Q: A tryptophan sits among leucines, tyrosines and basic side chains in a helical site on the target, a DUF2573 domain-containing protein from Bacillaceae.

The target sequence is: MDKTFKDQFDGLFEKYCDLLIGTSEADRQERVQMWALYTHMAKTMPNLVRHWNAEYPEFKLAMKQVSTEVKEMNEQHRENNQKRKDD

The starting minibinder, 94 residues long, is: PGDDEIEGMSFDELARKAREAYDEVERLVEEAMAAGPSEEVDDIKDEAISHIIFVGLVENARSEVEGDPELWEAALNVLRENLRTLVSLAERLQ

Structure prediction before any mutation:
Amino acid sequence: MDKTFKDQFDGLFEKYCDLLIGTSEADRQERVQMWALYTHMAKTMPNLVRHWNAEYPEFKLAMKQVSTEVKEMNEQHRENNQKRKDD
Amino acid sequence: PGDDEIEGMSFDELARKAREAYDEVERLVEEAMAAGPSEEVDDIKDEAISHIIFVGLVENARSEVEGDPELWEAALNVLRENLRTLVSLAERLQ
């Protein structure tokens, strides 16, 4: 794979994370990636995801925590942007 | 709100209504889960979480899109679709 293309793709995802949660720090970026891929798979192949969650209940609980964390980071970033507008 | 009302809402109104619809979904999920565990109700909560995150993304990207009429209309459509879905999820729980 071309390194320039790889760097550009990584930059796109870093920008996405900056917009979504206000940071592209590696651990948080990883959580956004897991949430985004899981959400896409759940939408496009819901029977697969339901089967996996039934087979691995601990995985399902962990994914719920990841989704909640992304939501909380997104809300915090939104609130931070709201404060800047009020100055 | 019906489809015609949603089409006429401003950016700020769409975002606010989407948050209200999400809060209603969350309340209804809590009531339904108190009556007994349900995979369907649990799936509805997970779906609603994704939709309110997408609304927040569009809000955070407002300055990127508001100067381009085509991007602006696309952003409004994203807000409209997420609002419609959140309202529909709340209706399924009632």
């Amino acid at each position: 794979m071309d390194k320039t293309f790889k760097d550009q793709f990584d930059g796109l995802f870093e920008k996405y994370c900056d917009l979504l949660i206000g940071t592209s720090e590696a651990d948080r970026q990883e959580r956004v990636q897991m949430w985004a891929l899981y959400t896409h798979m759940a939408k496009t192949m819901p029977n697969l995801v339901r089967h996996w969650n039934a087979e691995y209940p601990e995985f399902k609980l962990a994914m719920k925590q990841v989704s909640t964390e992304v939501k909380e980071m997104n809300e915090q970033h939104r609130e931070n942007n709201q404060k800047r507008k009020d100055d | 709100p019906g489809d015609d009302e949603i089409e006429g809402m401003s950016f700020d109104e769409l975002a606010r209504k989407a948050r209200e619809a999400y809060d209603e979904v969350e309340r209804l999920v809590e009531e339904a889960m108190a009556a007994g565990p349900s995979e369907e109700v649990d799936d509805i909560k997970d779906e609603a979480i994704s939709h309110i995150i997408f609304v927040g993304l569009v809000e955070n990207a407002r300055s990127e899109v508001e100067g381009d009429p085509e991007l602006w209309e696309a952003a409004l459509n994203v807000l409209r679709e997420n609002l419609r879905t959140l309202v529909s999820l709340a209706e399924r729980l009632q």

How are its variants judged?

A: Each is compared with the parent sequence, the best design so far. All structures and binding effects here are inferred by computation, not observed.

Q: Take I to Q at position 52, F to K at 54 and E to K at 64, in the binder's third helix. I52 rests on the target's K71, F54 on its W35, and E64 pairs with its K15 and touches its L19. Is predicted binding preserved, improved or reduced?

A: Greatly reduced, with no reliable pose. Putting polar groups in place of hydrophobic ones and reversing a paired charge could both contribute.

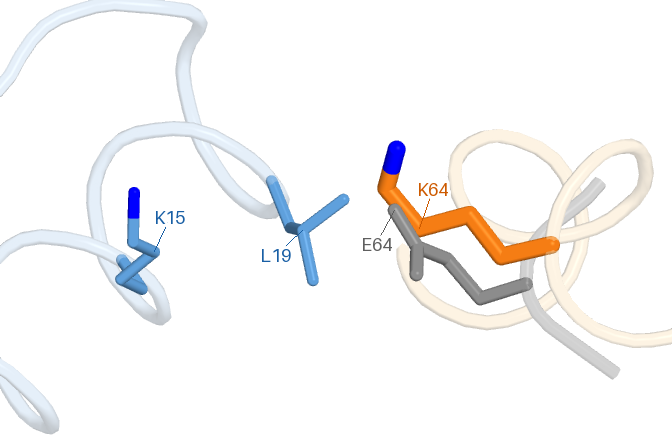
E to K at position 64, with the old side chain gray, the new one orange, and target K15 and L19 blue. Only one of the repeated predictions is pictured each time, with dashes for its possible hydrogen bonds; only those that persist from model to model count as bonds in the text.

Q: Quick check on D to L at position 42, S to E at 50 and L to K at 57. On the target, these respectively meet K60 and K64 through salt bridges, T39 through a hydrogen bond, and Y16, L19 and L20 through packing. Gain, loss or wash?

A: A large predicted loss, and the binder's placement is uncertain. Burying lysine in a hydrophobic patch is one plausible cost.

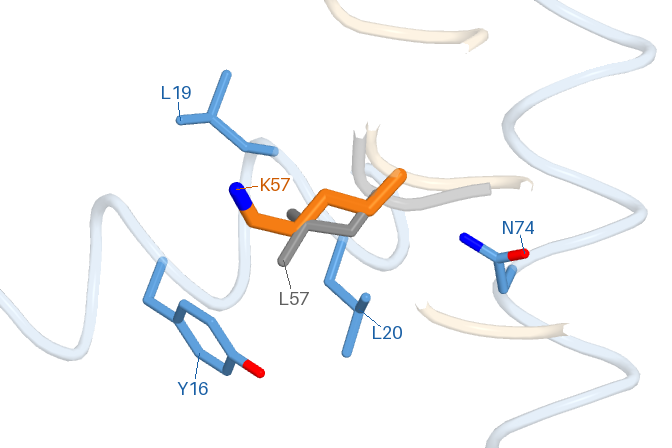
L to K at position 57, with target Y16, L19, L20 and N74.

Q: The binder's E39 also pairs with target K60. Is the interaction likely to be reinforced by E to D at position 39, D to R at 42 and F to G at 54?

A: No, it is predicted to weaken, and no dependable pose emerges. Arginine may repel the target's lysines, while glycine leaves no side chain for its W35.

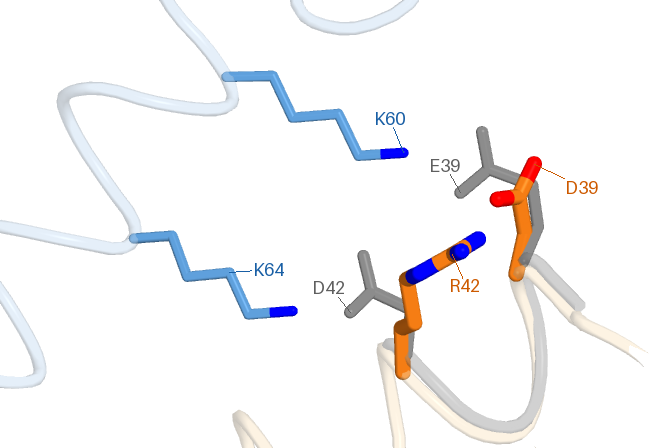
D to R at position 42 and E to D at 39, with target K60 and K64.

Q: The binder's N60 hydrogen-bonds to the target's N81 and the backbone of its L19 and L20, and leans on its H77. How does binding fare after D to W at position 42, N to Y at 60 and E to Y at 64?

A: Predicted binding falls sharply. Without a settled pose the cause is unclear, though bulky rings may fit poorly where smaller polar groups sit.

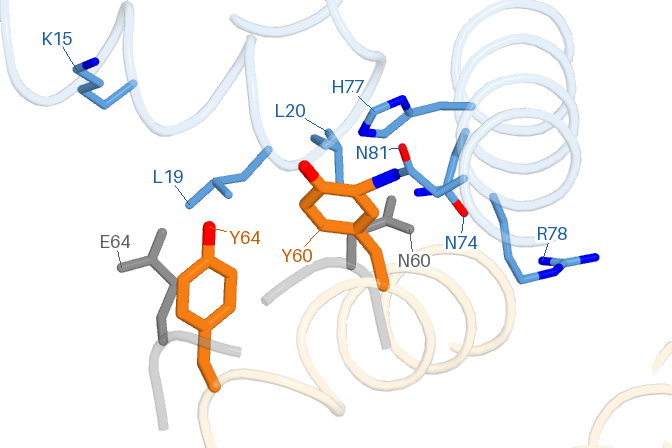
N to Y at position 60 and E to Y at 64, with target K15, L19, L20, H77 and N81.

Q: What about D to W at position 42, I to M at 49 and L to F at 57? I49 lies against the target's K71, and L57 in its hydrophobic patch. Gain, loss or wash?

A: A computed loss, with no trustworthy geometry. Positions 49 and 57 stay hydrophobic, so shape or the missing acid at 42 may be responsible.

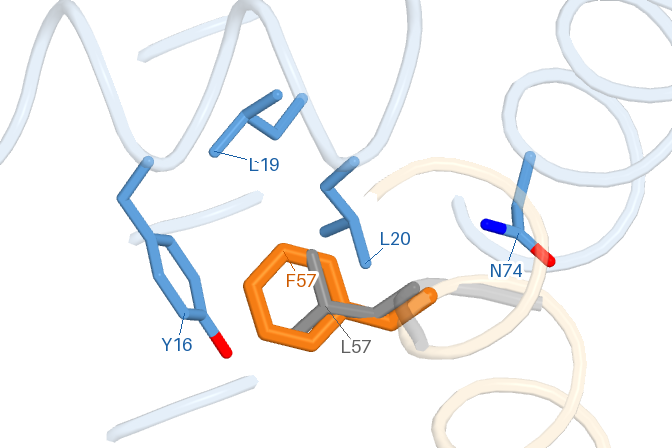
L to F at position 57, with target Y16, L19, L20 and N74.

Q: Consider R to W at position 19, D to V at 46 and I to M at 53. R19, in the second helix, pairs with target E75 near R78; D46 pairs with target K64; I53 nestles among target L20, W35, V70 and K71. Is the interaction likely reinforced?

A: No, it is predicted to be badly undermined, leaving the pose unresolved. Lost salt bridges and a more flexible central side chain are both suspects.

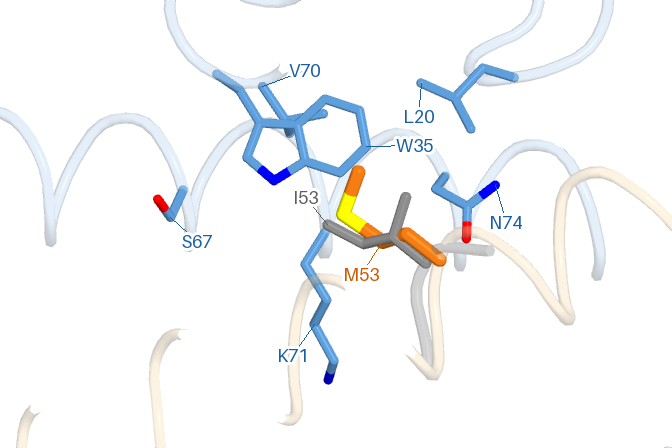
I to M at position 53, with target L20, W35, V70 and K71.

Q: A to G at position 18 changes a second-helix residue with no lasting target contact. Is binding preserved, improved or reduced?

A: Improved, in the prediction, and this becomes the parent sequence. Glycine makes no lasting contact either, so the contacts do not explain the gain.

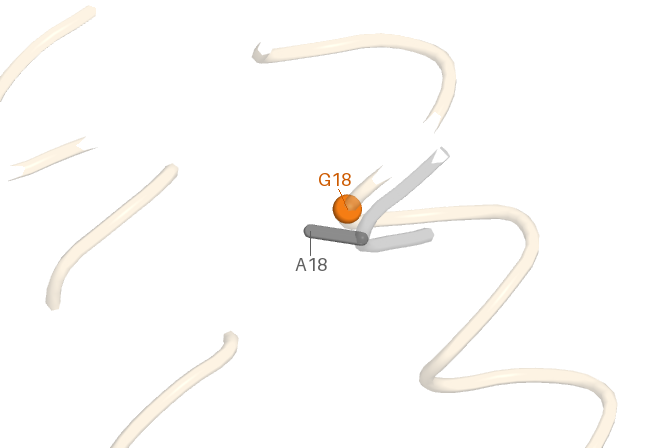
A to G at position 18, with no target residue close enough to draw.

Q: Next is Y to D at position 22, F to S at 54 and N to Q at 60. Y22 touches the target's K71, F54 its W35, and N60 its backbone, H77 and N81. Gain, loss or wash?

A: A heavy predicted loss, without a credible pose. Aromatic surface is removed, and the longer amide may miss the backbone.

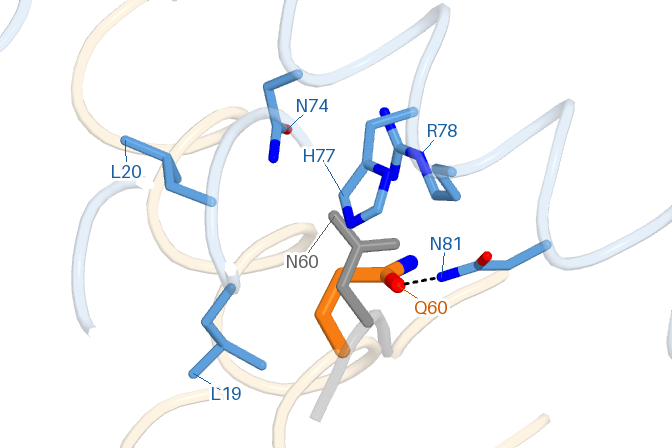
N to Q at position 60, with target L19, L20, H77 and N81.

Q: Would E to L at position 47, L to Y at 57 and N to I at 60 reinforce the interaction? E47 only grazes target K43, while L57 and N60 engage target L19 and L20.

A: No, modelled binding is far weaker and the placement unreliable. Tyrosine may crowd the patch, and isoleucine's side chain cannot hydrogen-bond.

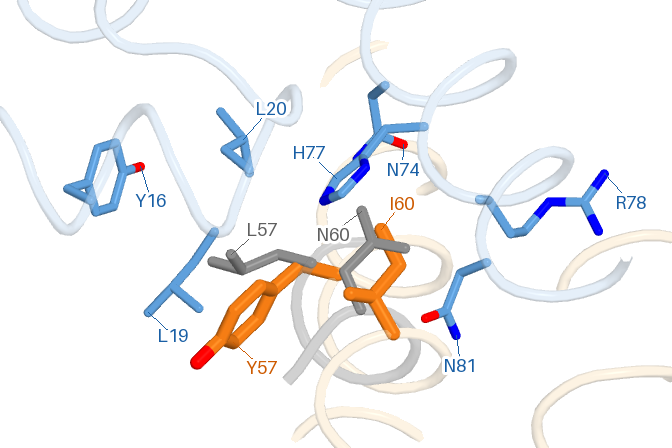
N to I at position 60 and L to Y at 57, with target Y16, L19, L20, H77 and N81.

Q: Does D to W at position 42 alone, giving up salt bridges to target K60 and K64, preserve, improve or reduce binding?

A: It reduces predicted binding. W42 lies along target K64 and makes a backbone hydrogen bond with it. The binder's D46 also packs there, and its E39 pairs with target K60. These apparently fail to repay the lost charge.

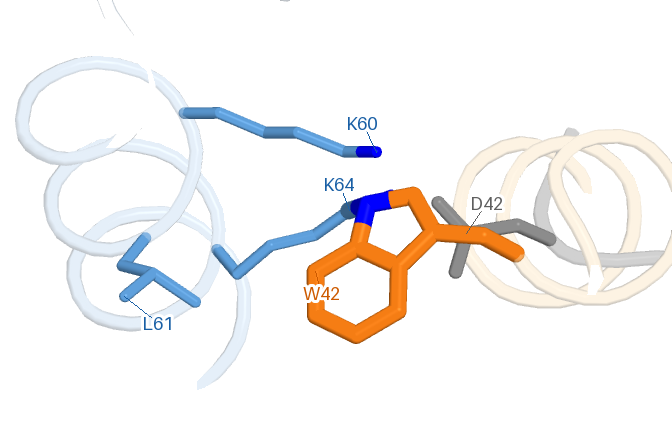
D to W at position 42, with target K60, L61 and K64.

Q: Quick check on F to V at position 54, removing the ring that meets target W35: gain, loss or wash?

A: A predicted wash, so the parent sequence stays. Valine has no consistent target contact, suggesting that the ring contributes little in this background.

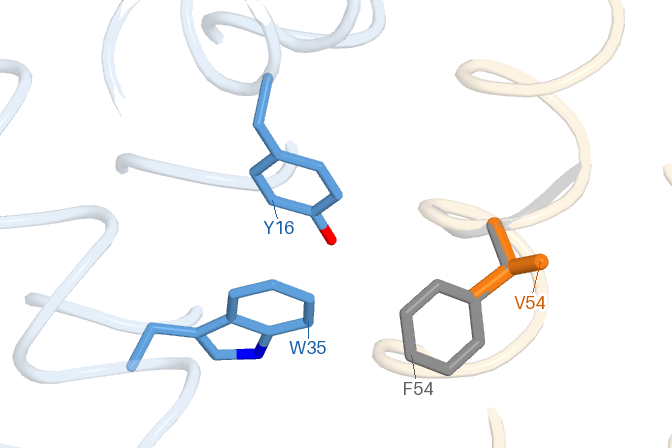
F to V at position 54, with target Y16 and W35.

Q: Take R to E at position 19, E to Q at 59 and N to T at 60. R19 sits against the target's like-charged R78, which E59 also touches, and N60 bonds to the target's backbone and N81. Is the interaction likely reinforced?

A: Yes, it is predicted to strengthen, and all three mutations enter the parent sequence. E19 forms a salt bridge with target R78, and Q59 stays against that arginine. T60 bonds to the backbone of target L19 and contacts H77 and R78. The binder also gains hydrogen bonds from S50 to target W35 and from G56's backbone to target N74. Relieved repulsion or better seating may help, but no mutation is isolated.

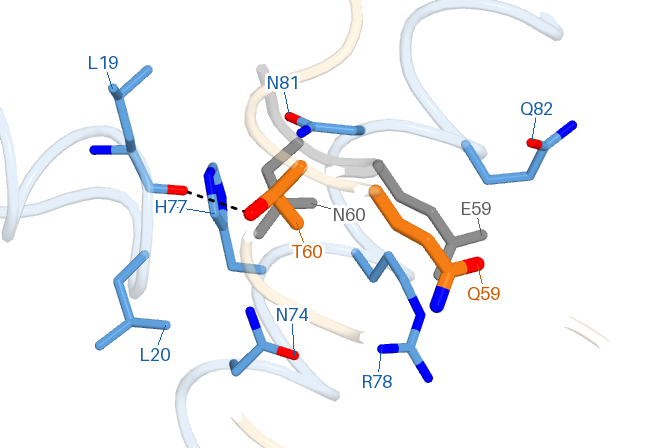
N to T at position 60 and E to Q at 59, with target L19, N74, H77, R78 and N81.

Q: Now E to R at position 19, D to W at 42 and K to D at 45. E19 pairs with target R78, D42 with target K60 and K64, and K45 has no regular target partner. Is binding preserved, improved or reduced?

A: Greatly improved, as computed, making this the parent sequence. W42 spreads over target K60, L61 and K64, with a backbone hydrogen bond to K64, and D45 forms a salt bridge to that lysine. R19 again sits near target R78. Since the tryptophan alone fares worse, the new acid plausibly replaces the lost charge while the ring adds packing.

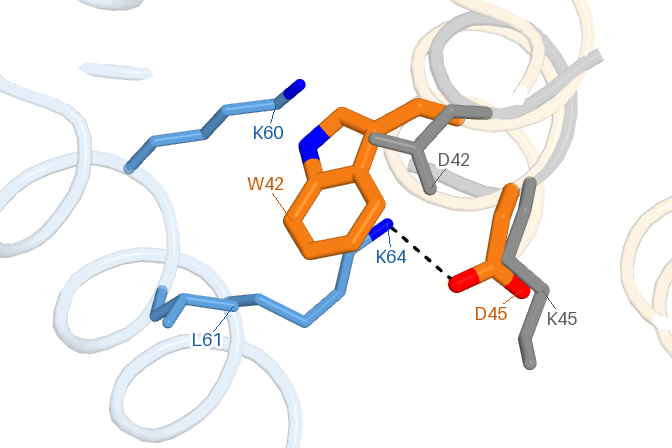
D to W at position 42 and K to D at 45, with target K60, L61 and K64.

Q: How about R to M at position 19, S to R at 50 and E to D at 64? R19 neighbours target R78, S50 hydrogen-bonds to target W35 and T39, and E64 rests on target L19. Gain, loss or wash?

A: A steep predicted loss. The binder's R50 contacts target T39 without serine's hydrogen bonds, while M19 and D64 hardly reach their partners. Its D43 and D46 lose salt bridges to target R50 and K64, and G56 loses its bond to target N74. The long arginine may be displacing the helix.

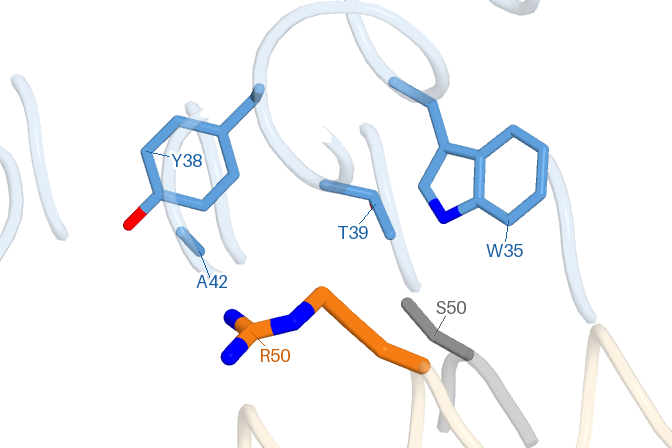
S to R at position 50, with target W35, Y38, T39 and A42.

Q: Are D to E at position 46, I to E at 53 and A to I at 61 likely to reinforce things? D46 pairs with target K64, I53 fills the hollow beside target W35, and A61 touches target L19.

A: No, expected binding drops severely, and no pose is convincing. Burying a charge at 53 is a likely cost, though the other mutations may add to it.

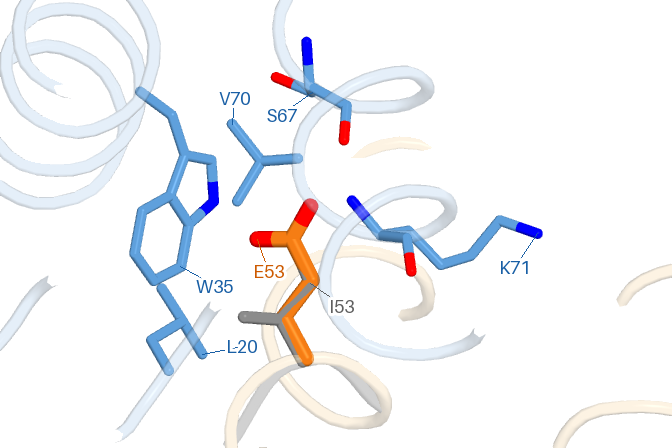
I to E at position 53, laid onto the earlier design's pose, with target L20, W35, V70 and K71.

Q: What happens to binding with W to E at position 42, F to A at 54 and G to T at 56? W42 covers target K60, L61 and K64, F54 meets target W35, and G56's backbone bonds to target N74.

A: It is predicted to be much reduced. E42 pairs with target K60, A54 makes no stable contact, and T56 presses on target N74 and R78. The binder's S50 loses target W35 and T39. Lost ring packing and added bulk at 56 may outweigh new contacts from R19 and I49 to target E75 and K71.

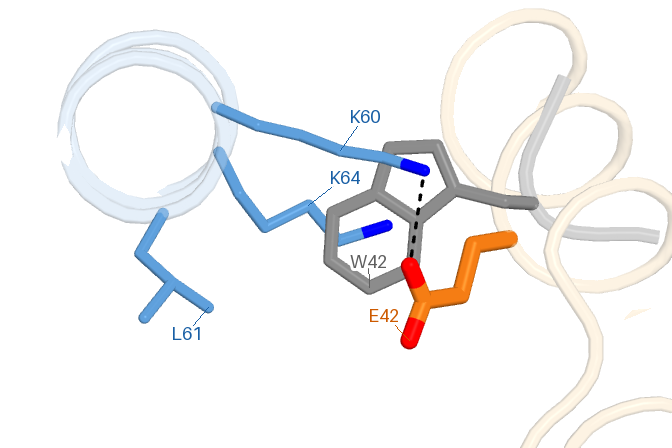
W to E at position 42, with target K60, L61 and K64.

Q: Check I to V at position 53, F to L at 54 and E to R at 64. I53 and F54 both contact target W35, and E64 target L19. Gain, loss or wash?

A: A large computed loss. V53 keeps target L20, W35 and K71 and gains N74, but loses V70. L54 has no persistent contact, R64 merely brushes target L19, and S50 loses its hydrogen bonds. Since valine is tolerated at 54 in an earlier parent sequence, the smaller side chain at 53 or the reversed charge seems the likelier cause.

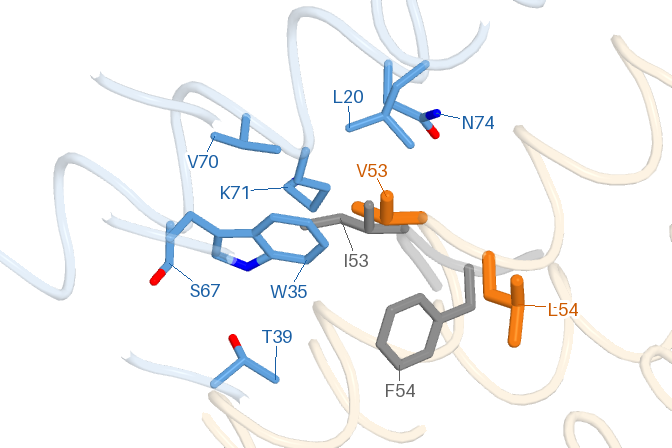
I to V at position 53 and F to L at 54, with target L20, W35, V70, K71 and N74.

Q: Is the interaction likely reinforced by R to E at position 19, E to R at 39 and G to S at 56? R19 lies near the target's R78, E39 skims its R50, and G56 bonds to its N74.

A: No, it is predicted to be strongly undermined, with no firm pose. Glutamate at 19 appears in an earlier improvement, so suspicion falls on arginine near basic target residues or crowding at 56.

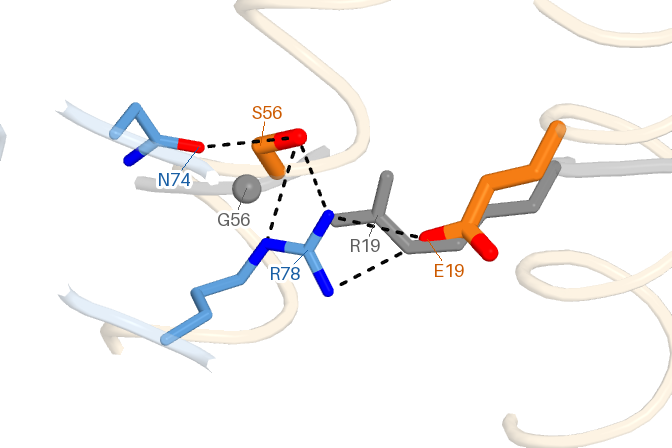
G to S at position 56 and R to E at 19, with target N74 and R78.

Q: Which design comes out best overall?

A: The one carrying A to G at position 18, D to W at 42, K to D at 45, E to Q at 59 and N to T at 60. Its predicted binding is far better than the starting design's, and its interface is confidently modelled.

Its sequence is: PGDDEIEGMSFDELARKGREAYDEVERLVEEAMAAGPSEEVWDIDDEAISHIIFVGLVQTARSEVEGDPELWEAALNVLRENLRTLVSLAERLQ

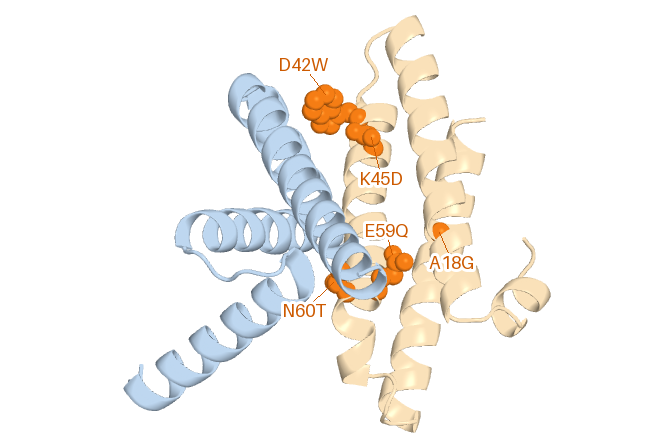
The whole final complex, with the target pale blue, the binder pale orange, and side chains that differ from the start as orange spheres.

Q: So what does this target want from a binder?

A: The predictions favor a helix with an aliphatic centre: I53 among the target's L20, W35, V70 and K71, and L57 on its Y16, L19 and L20. Nearby they favor small hydrogen-bonding residues: S50 for target W35 and T39, G56 for target N74, and T60 for the backbone of target L19. Toward the target's K60 and K64, they favor tryptophan at 42 accompanied by acids at 45 and 46, with D43 meeting target R50. The ring at binder position 54 looks less essential, and glycine at 18 helps for no evident reason.

They disfavor charges at binder positions 53 and 57, larger side chains at 50 and 56, and positive charges at 39, 42 and 64, although each of those warnings comes from variants with several mutations at once.